Designing a minibinder against a DUF4440 domain-containing protein

The target is a DUF4440 domain-containing protein from Actinomycetes.

Target sequence: MLQQPEDVVTAWEDAWNRADADALAGLFAEDAEFVNVVGLWWHDRARIRLSHAFGFSTIFPDSVITMGAPRVRMVGEGAATVHSKWHLRGQVSPDGEPAGEREGIFIFVLERRGDGWITVAAQNTDIVPGTQTHINTADSRSSVYYGPAT

Starting binder sequence: MTRREKIRSVLRDMLAHYVEMRLNPGVSAADAQEYLDYLLGIAQNKALREIMFEAIGLEIRAQETEAGREVLRQALERVREVEAAARRAAQ

Structure prediction before any mutation:
């Protein structure tokens, strides 16, 4: 059980860098909610574990994540939100080739349980530099900036 | 354990979990379908699809009930549909 809400960030980094899906899922309540960067939505600890075990076997077999300084907001006495940036290197493309580095932001929602804290929800969002939103067309999706020419 | 064997083992665990969802009266049909859609998304990749065929076969043999085996046979047909669609798109 986490001793304070922001400890989720260090615990996530450690579990990820050991490719330890059990430790990673152990940060979550049995009925926790998780949303990944593309909107895949997992509704319990078991699916959170299995999806990350799959990721560690395919997408991230040798990846390294670095978590940024946590930003904590208490929500009353029994809940907290924790935001943290992340940086990832070592992703592998579907063809097995090294992929570029990525950055993003997690939010974790922690609930007090006795003398400790457990994650009840998390959501991940990629940082796409130089963009503001997405545009879908009939055949594709792209990230765009609605600003003046650079 | 090889990388391929690790992938197959995880896919087996995911398939076993899908069976548990389908056989659990507390899990809605929509929730089970959402998880199947996730698995079928993995099957879009040819190399992963081949490993998934192996994982399904192994998990069917490991199932203790006919209900569980039938869930997996239905999943197998859905993965075969993904393969058939991929072959048509390549023509």
């Amino acid at each position: 059980m986490l001793q304070q809400p922001e400890d989720v960030v260090t615990a996530w980094e450690d579990a990820w860098n050991r490719a330890d899906a059990d430790a990673l899922a152990g940060l979550f309540a049995e009925d926790a909610e998780f949303v990944n960067v593309v909107g895949l939505w997992w509704h319990d600890r078991a699916r959170i574990r299995l999806s990350h075990a799959f990721g560690f076997s395919t997408i991230f077999p040798d990846s390294v994540i670095t978590m940024g300084a946590p930003r904590v907001r208490m929500v009353g006495e029994g809940a907290a939100t924790v935001h943290s940036k992340w940086h990832l290197r070592g992703q592998v493309s579907p063809d097995g080739e090294p992929a570029g580095e990525r950055e993003g932001i997690f939010i974790f929602v922690l609930e007090r349980r006795g003398d400790g804290w457990i994650t009840v929800a998390a959501q991940n969002t990629d940082i796409v530099p130089g963009t503001q939103t997405h545009i879908n067309t009939a055949d594709s999706r792209s990230s765009v900036y609605y600003g003046p020419a650079t | 354990m090889t990388r391929r064997e690790k992938i197959r083992s995880v896919l087996r665990d995911m398939l076993a979990h899908y069976v548990e969802m389908r056989l659990n009266p507390g899990v809605s049909a929509a929730d089970a379908q959402e998880y199947l859609d996730y698995l079928l998304g993995i099957a879009q990749n040819k190399a992963l699809r081949e490993i998934m065929f192996e994982a399904i076969g192994l998990e069917i043999r490991a199932q203790e009930t006919e209900a569980g085996r039938e869930v997996l046979r239905q999943a197998l047909e859905r993965v075969r549909e993904v393969e058939a669609a991929a072959r048509r798109a390549a023509q």

All structures and binding effects here are computed rather than measured, so experiments might tell a different story.

Round 1 makes the substitution V10F in the binder's first helix. What follows when a small branched side chain becomes an aromatic ring?

Prediction: The substitution is computed to be strongly unfavorable. Val10 rests against the target's Ala53 and Phe54, whereas with Phe10 no reliable bound arrangement emerges. The likely reason is that the ring needs more room than this spot offers. Val10 stays.

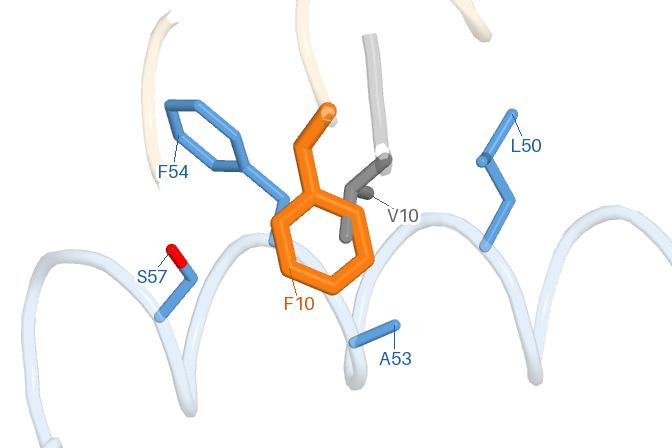
V10F near the target's Leu50, Ala53, Phe54 and Ser57, with the old side chain gray, the new one orange and target residues blue. These views use one predicted model apiece and draw its polar contacts as dashes; a bond that most other predictions lack is treated as absent in the text.

Round 2 tries H17F, farther along the same helix. How does phenylalanine compare with histidine?

Prediction: This exchange is computed to be favorable. His17 lies against the target's Arg47 and Leu50, and Phe17 keeps both while also reaching Ala46. A larger, nonpolar ring plausibly covers these hydrocarbon surfaces better, including the stem of the arginine. Although the binder's Met21 loses its packing with Arg47, this becomes the best design so far.

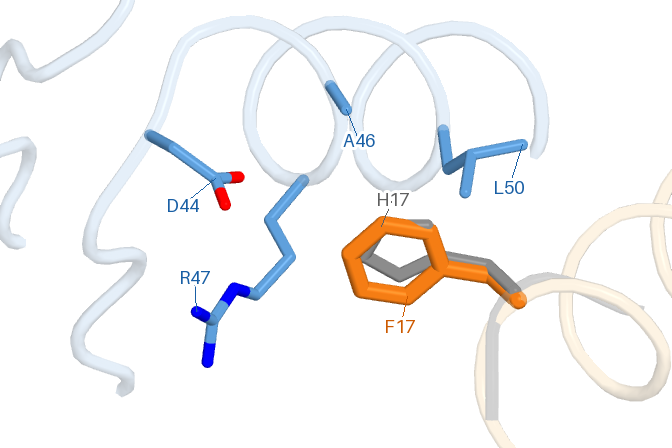
H17F with the target's Asp44, Ala46, Arg47 and Leu50.

Round 3 introduces A47F in the binder's third helix. What does the added bulk do?

Prediction: The effect is computed to be neutral. The binder's Ala47 has no consistent partner on the target, and Phe47 only grazes the target's loop at Pro94 and Asp95. The binder's Arg3 gains a hydrogen bond to the backbone of Pro94, and its Asn45 and Leu48 settle against that proline, but these additions bring no net advantage. Ala47 is retained.

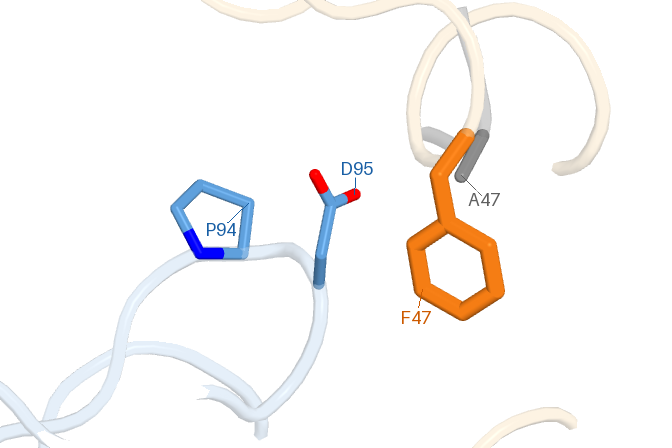
A47F beside the target's Pro94 and Asp95.

Round 4 makes T65S in a binder loop. Does removing a methyl group matter here?

Prediction: Binding is computed to be essentially unchanged. Neither threonine nor serine makes lasting contact with the target, which probably explains the indifference. The binder keeps Thr65.

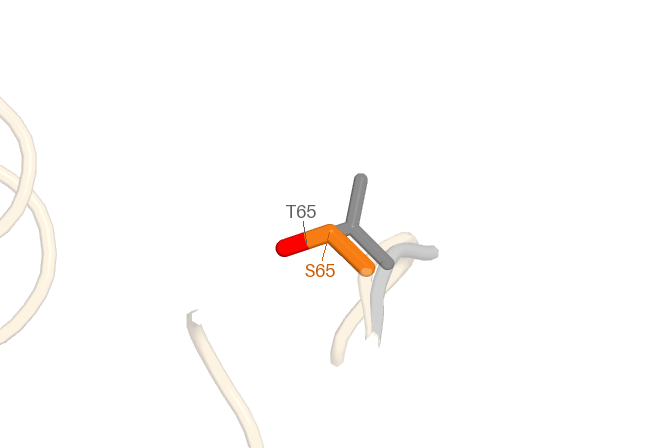
T65S, with no target residue close enough to be drawn.

Round 5 tests Y38L in the binder's second helix. How does leucine fare in place of tyrosine?

Prediction: The result is computed to be very unfavorable. Tyr38 spans the target's Leu40, Trp42 and Ser51, while Leu38 touches only Leu40. Leucine is hydrophobic, but it seems to lack the reach and flat face needed to cover both strand residues. Tyr38 remains.

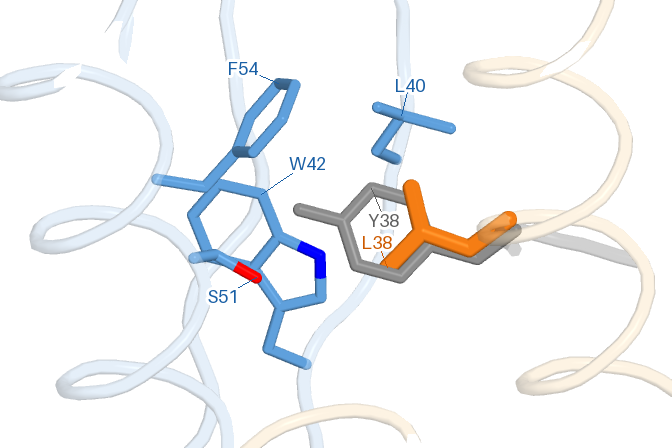
Y38L with the target's Leu40, Trp42, Ser51 and Phe54.

Round 6 places M14R in the binder's first helix. What happens when one long side chain replaces another and brings a charge?

Prediction: The change is computed to be highly unfavorable. Met14 sits against the target's Leu50 and Phe54, and the arginine variant has no dependable binding mode. Burying a charge against two hydrophobic residues would cost it the company of water, a plausible cause. Met14 is kept.

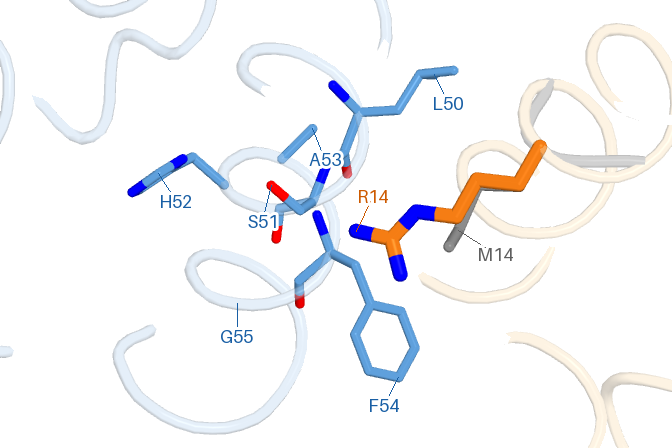
M14R laid onto the earlier design's pose, with the target's Leu50, Ser51, His52, Ala53, Phe54 and Gly55.

Round 7 turns to F17Y. What difference does a hydroxyl on this binder ring make?

Prediction: It is computed to make little difference. Tyr17 preserves the contacts with the target's Ala46, Arg47 and Leu50, and it both touches and hydrogen-bonds to Asp44. The new bond may merely replace those that the two groups would otherwise make with water. The best design so far keeps Phe17.

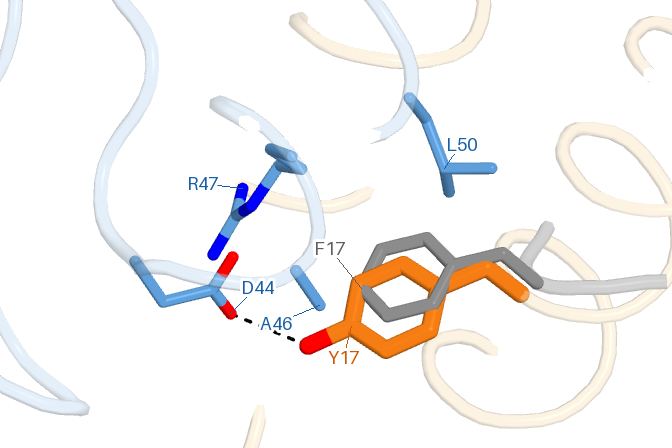
F17Y with the target's Asp44, Ala46, Arg47 and Leu50.

Round 8 makes D31Q in the binder's second helix. How does trading an acid for a neutral amide turn out?

Prediction: The trade is computed to be unfavorable. Asp31, which forms a salt bridge with the target's Arg47 in the starting design, only brushes it in the best design so far. Gln31 has no regular target contact at all. Even a loosely placed negative charge may be useful near that arginine. Asp31 stays.

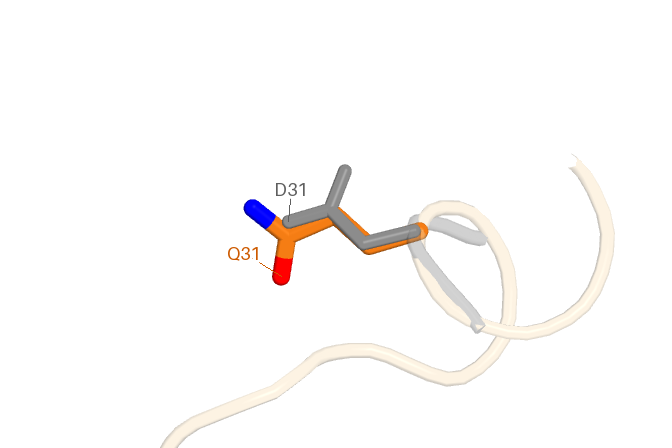
D31Q, with no target residue near enough to be shown.

Round 9 tries V10T in the binder's first helix. What comes of a side chain with similar shape but more polarity?

Prediction: Threonine is computed to be favorable. It retains valine's packing on the target's Ala53 and Phe54 and adds a hydrogen bond to Ser57, though the binder's Leu48 loses contact with Phe54. Together with round 1, this suggests a tight space where a compact residue fits and a hydroxyl finds a partner. Thr10 joins Phe17 in the best design so far.

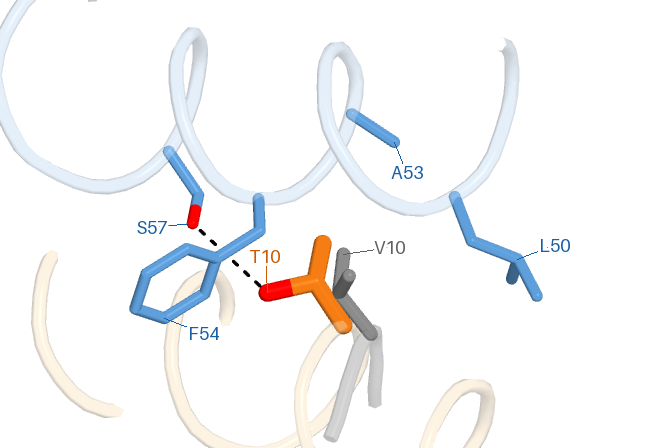
V10T with the target's Leu50, Ala53, Phe54 and Ser57.

Round 10 tests Y35Q in the binder's second helix. What is the effect of replacing a ring with a flexible polar chain?

Prediction: The effect is computed to be sharply unfavorable. Tyr35 packs against the target's Arg47, which Gln35 scarcely reaches. Aromatic faces suit arginine's flat, positively charged end as well as its stem, and glutamine presumably offers no equivalent surface. Tyr35 is retained.

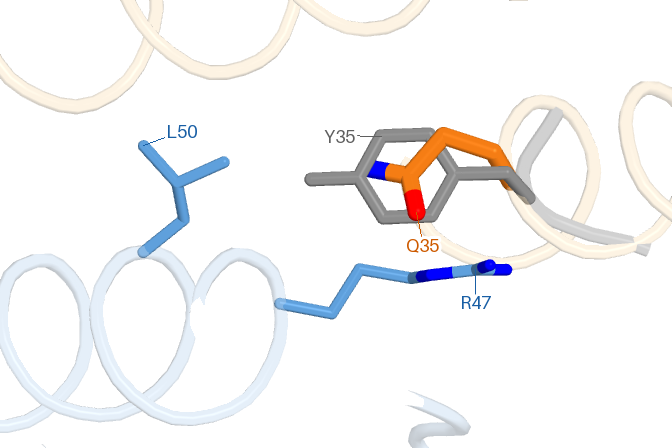
Y35Q beside the target's Arg47 and Leu50.

Round 11 applies A47F to the binder that now carries Thr10. How does the substitution behave in this setting?

Prediction: Here it is computed to be favorable. The binder's Ala47 just skims the target's Asp95, while Phe47 packs against Pro94, and the binder's Leu48 regains the target's Phe54. Proline's ring is a good partner for an aromatic face. Since only Thr10 distinguishes this variant from that of round 3, the benefit appears to depend on context, perhaps through a small shift in how the binder sits. Phe47 is carried forward.

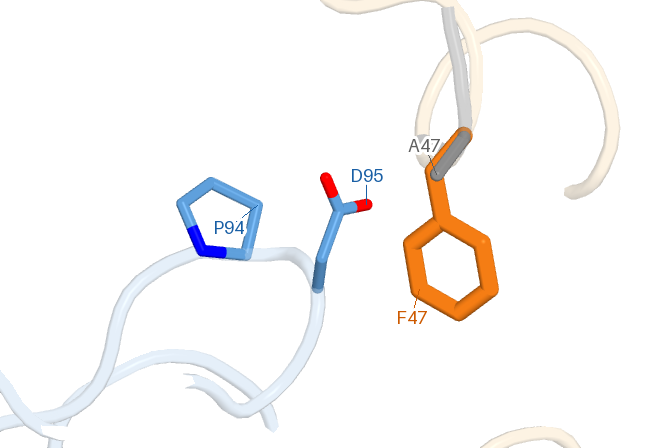
A47F in the Thr10 binder, with the target's Pro94 and Asp95.

Round 12 makes N45D in the loop before the binder's third helix. What does a negative charge do here?

Prediction: The substitution is computed to be about neutral. Asn45 and Asp45 both lean on the target's Pro94, so their shared shape may count for more than charge. Elsewhere, the binder's Asp31 forms a salt bridge with the target's Arg47, without overall gain. Asn45 stays.

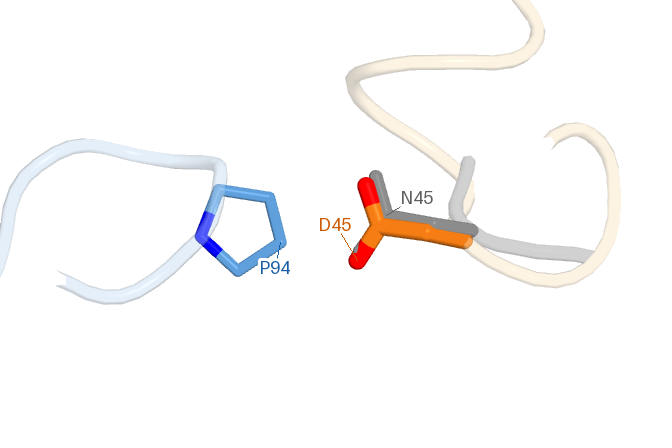
N45D next to the target's Pro94.

Round 13 tries Y35I. How does a branched hydrophobic residue perform at this binder position?

Prediction: Isoleucine is computed to be unfavorable. Unlike Tyr35, it hardly meets the target's Arg47. The binder's Phe47 also loses Pro94 and its Leu48 loses Phe54, although its Asp31 gains a salt bridge with Arg47 and its Tyr38 gains contact with Ser51. The penalty is milder than with glutamine, which suggests that nonpolar bulk only partly replaces the ring. Tyr35 remains.

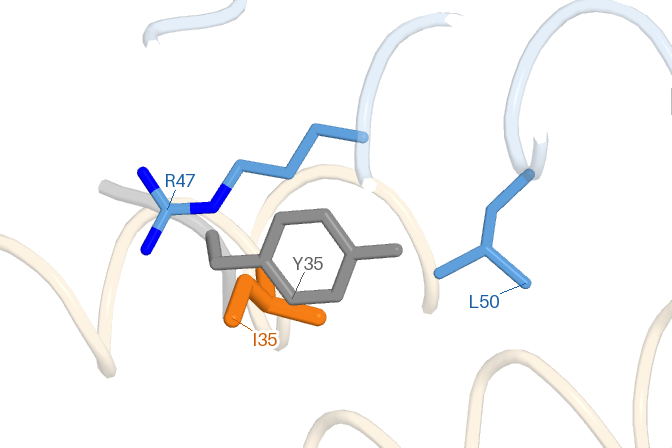
Y35I with the target's Arg47 and Leu50.

Round 14 introduces I7N early in the binder's first helix. What happens when an amide takes the place of a hydrocarbon?

Prediction: The outcome is computed to be strongly unfavorable. Ile7 packs on the target's Ser57 and Thr58, while Asn7 keeps Thr58 and hydrogen-bonds to Ser57. However, the binder's Arg3 loses its hydrogen bonds to the backbone of the target's Thr58, Ser93 and Pro94, and rests on Pro61 instead. Isoleucine may hold this end of the helix where Arg3 can make those bonds. Ile7 is kept.

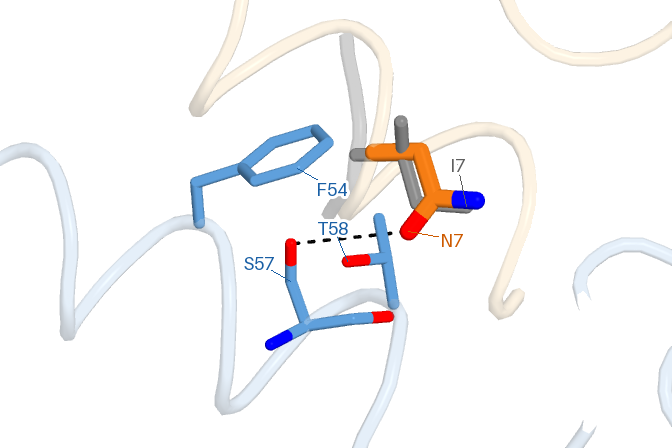
I7N with the target's Phe54, Ser57 and Thr58.

Round 15 tests F17V. How does the binder respond to a smaller nonpolar side chain here?

Prediction: Valine is computed to be very unfavorable. Of Phe17's target partners, Ala46, Arg47 and Leu50, it keeps only Leu50. The binder's Asp13 comes into contact with Leu50, but its Thr10 loses the hydrogen bond to Ser57. Valine is probably too short to cover the patch, and Phe17 stays.

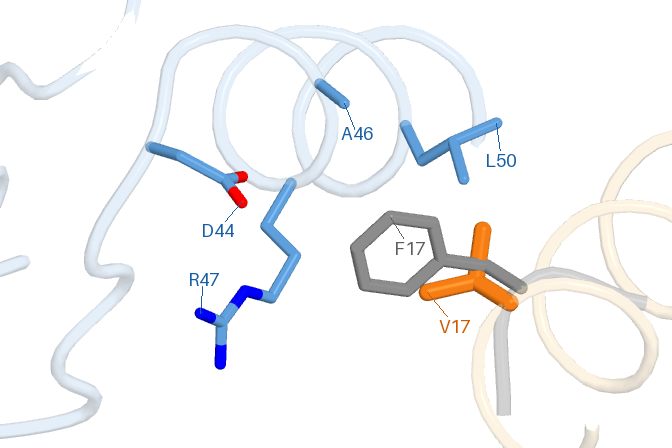
F17V with the target's Asp44, Ala46, Arg47 and Leu50.

Round 16 makes L48S in the binder's third helix. What does a small polar residue do in leucine's place?

Prediction: This change is computed to be heavily unfavorable. Leu48 bridges the target's Phe54 and Pro94, whereas Ser48 makes only glancing contact with Phe54. The binder's Tyr38 gains packing and a hydrogen bond with the target's Ser51, but these apparently cannot offset the lost nonpolar filling. Leu48 is retained.

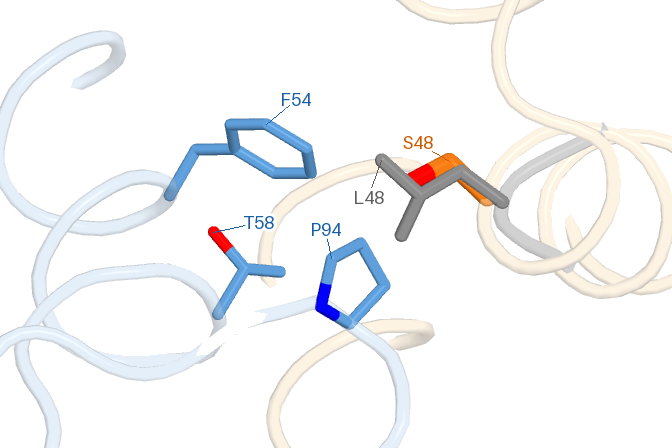
L48S with the target's Phe54, Thr58 and Pro94.

Round 17 tries M21Y in the binder's first helix. How does an aromatic ring fare here?

Prediction: The substitution is computed to be unfavorable. Met21 has only a faint contact with the target's Arg47, while Tyr21 packs against it and forms a hydrogen bond. The contacts do not explain the setback, and they show that a richer interface need not be a better one. Met21 stays.

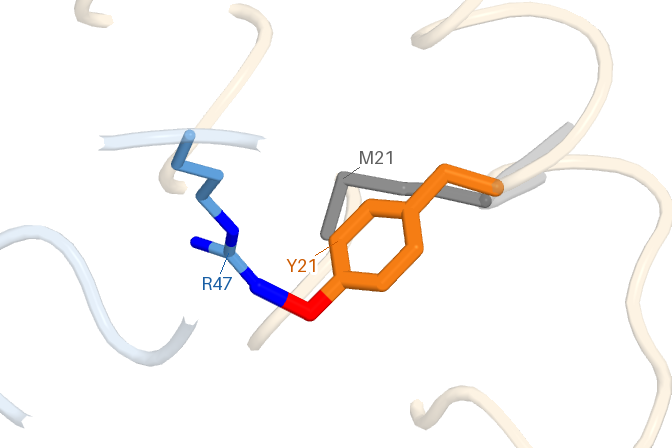
M21Y beside the target's Arg47.

Round 18 makes F17L. How does leucine compare with phenylalanine at this binder position?

Prediction: Leucine is computed to be strongly unfavorable. It touches the same target residues as Phe17, namely Ala46, Arg47 and Leu50. The binder even gains packing of Asp13 on Leu50 and Met21 on Arg47, plus a salt bridge from Asp31 to Arg47. Contacts alone cannot account for this result, but the variants at position 17 together suggest that a broad, flat ring matters. Phe17 is kept.

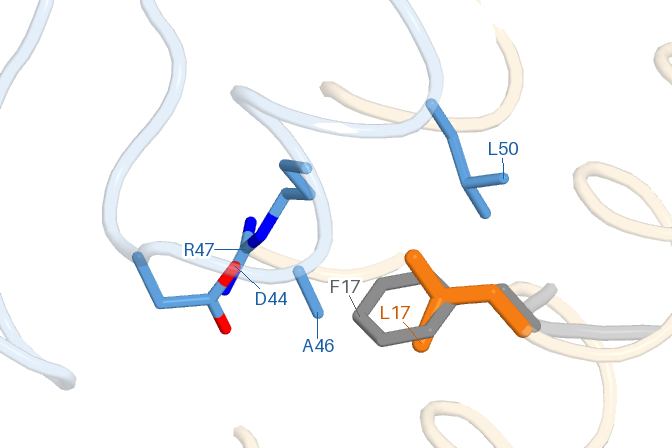
F17L with the target's Asp44, Ala46, Arg47 and Leu50.

The best design overall comes from round 11 and combines H17F, V10T and A47F. It is predicted to bind far better than the starting design, with a confidently modelled interface.

Final binder sequence: MTRREKIRSTLRDMLAFYVEMRLNPGVSAADAQEYLDYLLGIAQNKFLREIMFEAIGLEIRAQETEAGREVLRQALERVREVEAAARRAAQ

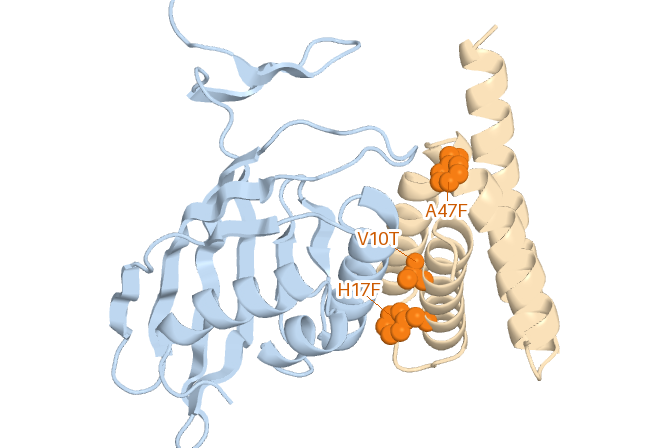
The final complex, with the target pale blue, the binder pale orange and the side chains that differ from the start as orange spheres.

Against this target, the predictions favor nonpolar cover for Leu50 and Phe54, supplied by the binder's Met14 and Leu48 along with Leu11 and Ile42, which were not varied. Beside this core, they favor Ile7 against the target's Ser57 and Thr58, and a compact Thr10 that can hydrogen-bond to Ser57. The binder's Arg3 and Glu34, also untested, add hydrogen bonds to the target's backbone and to its His43, respectively.

Aromatic rings are favored at particular binder positions: phenylalanine or tyrosine at 17 over the target's Ala46, Arg47 and Leu50, Tyr35 against Arg47, and Tyr38 across Leu40 and Trp42. With Thr10 present, the binder's Phe47 is favored against the target's Pro94. An acid at binder position 31, near the target's Arg47, is also preferred to glutamine.

The predictions argue against a bulky ring at binder position 10, arginine at 14, small polar residues at 7 or 48, tyrosine at 21, and giving up the rings at 17, 35 or 38. They favor an extra hydrogen bond where it preserves the existing fit, as with Thr10, but do not reward it for its own sake.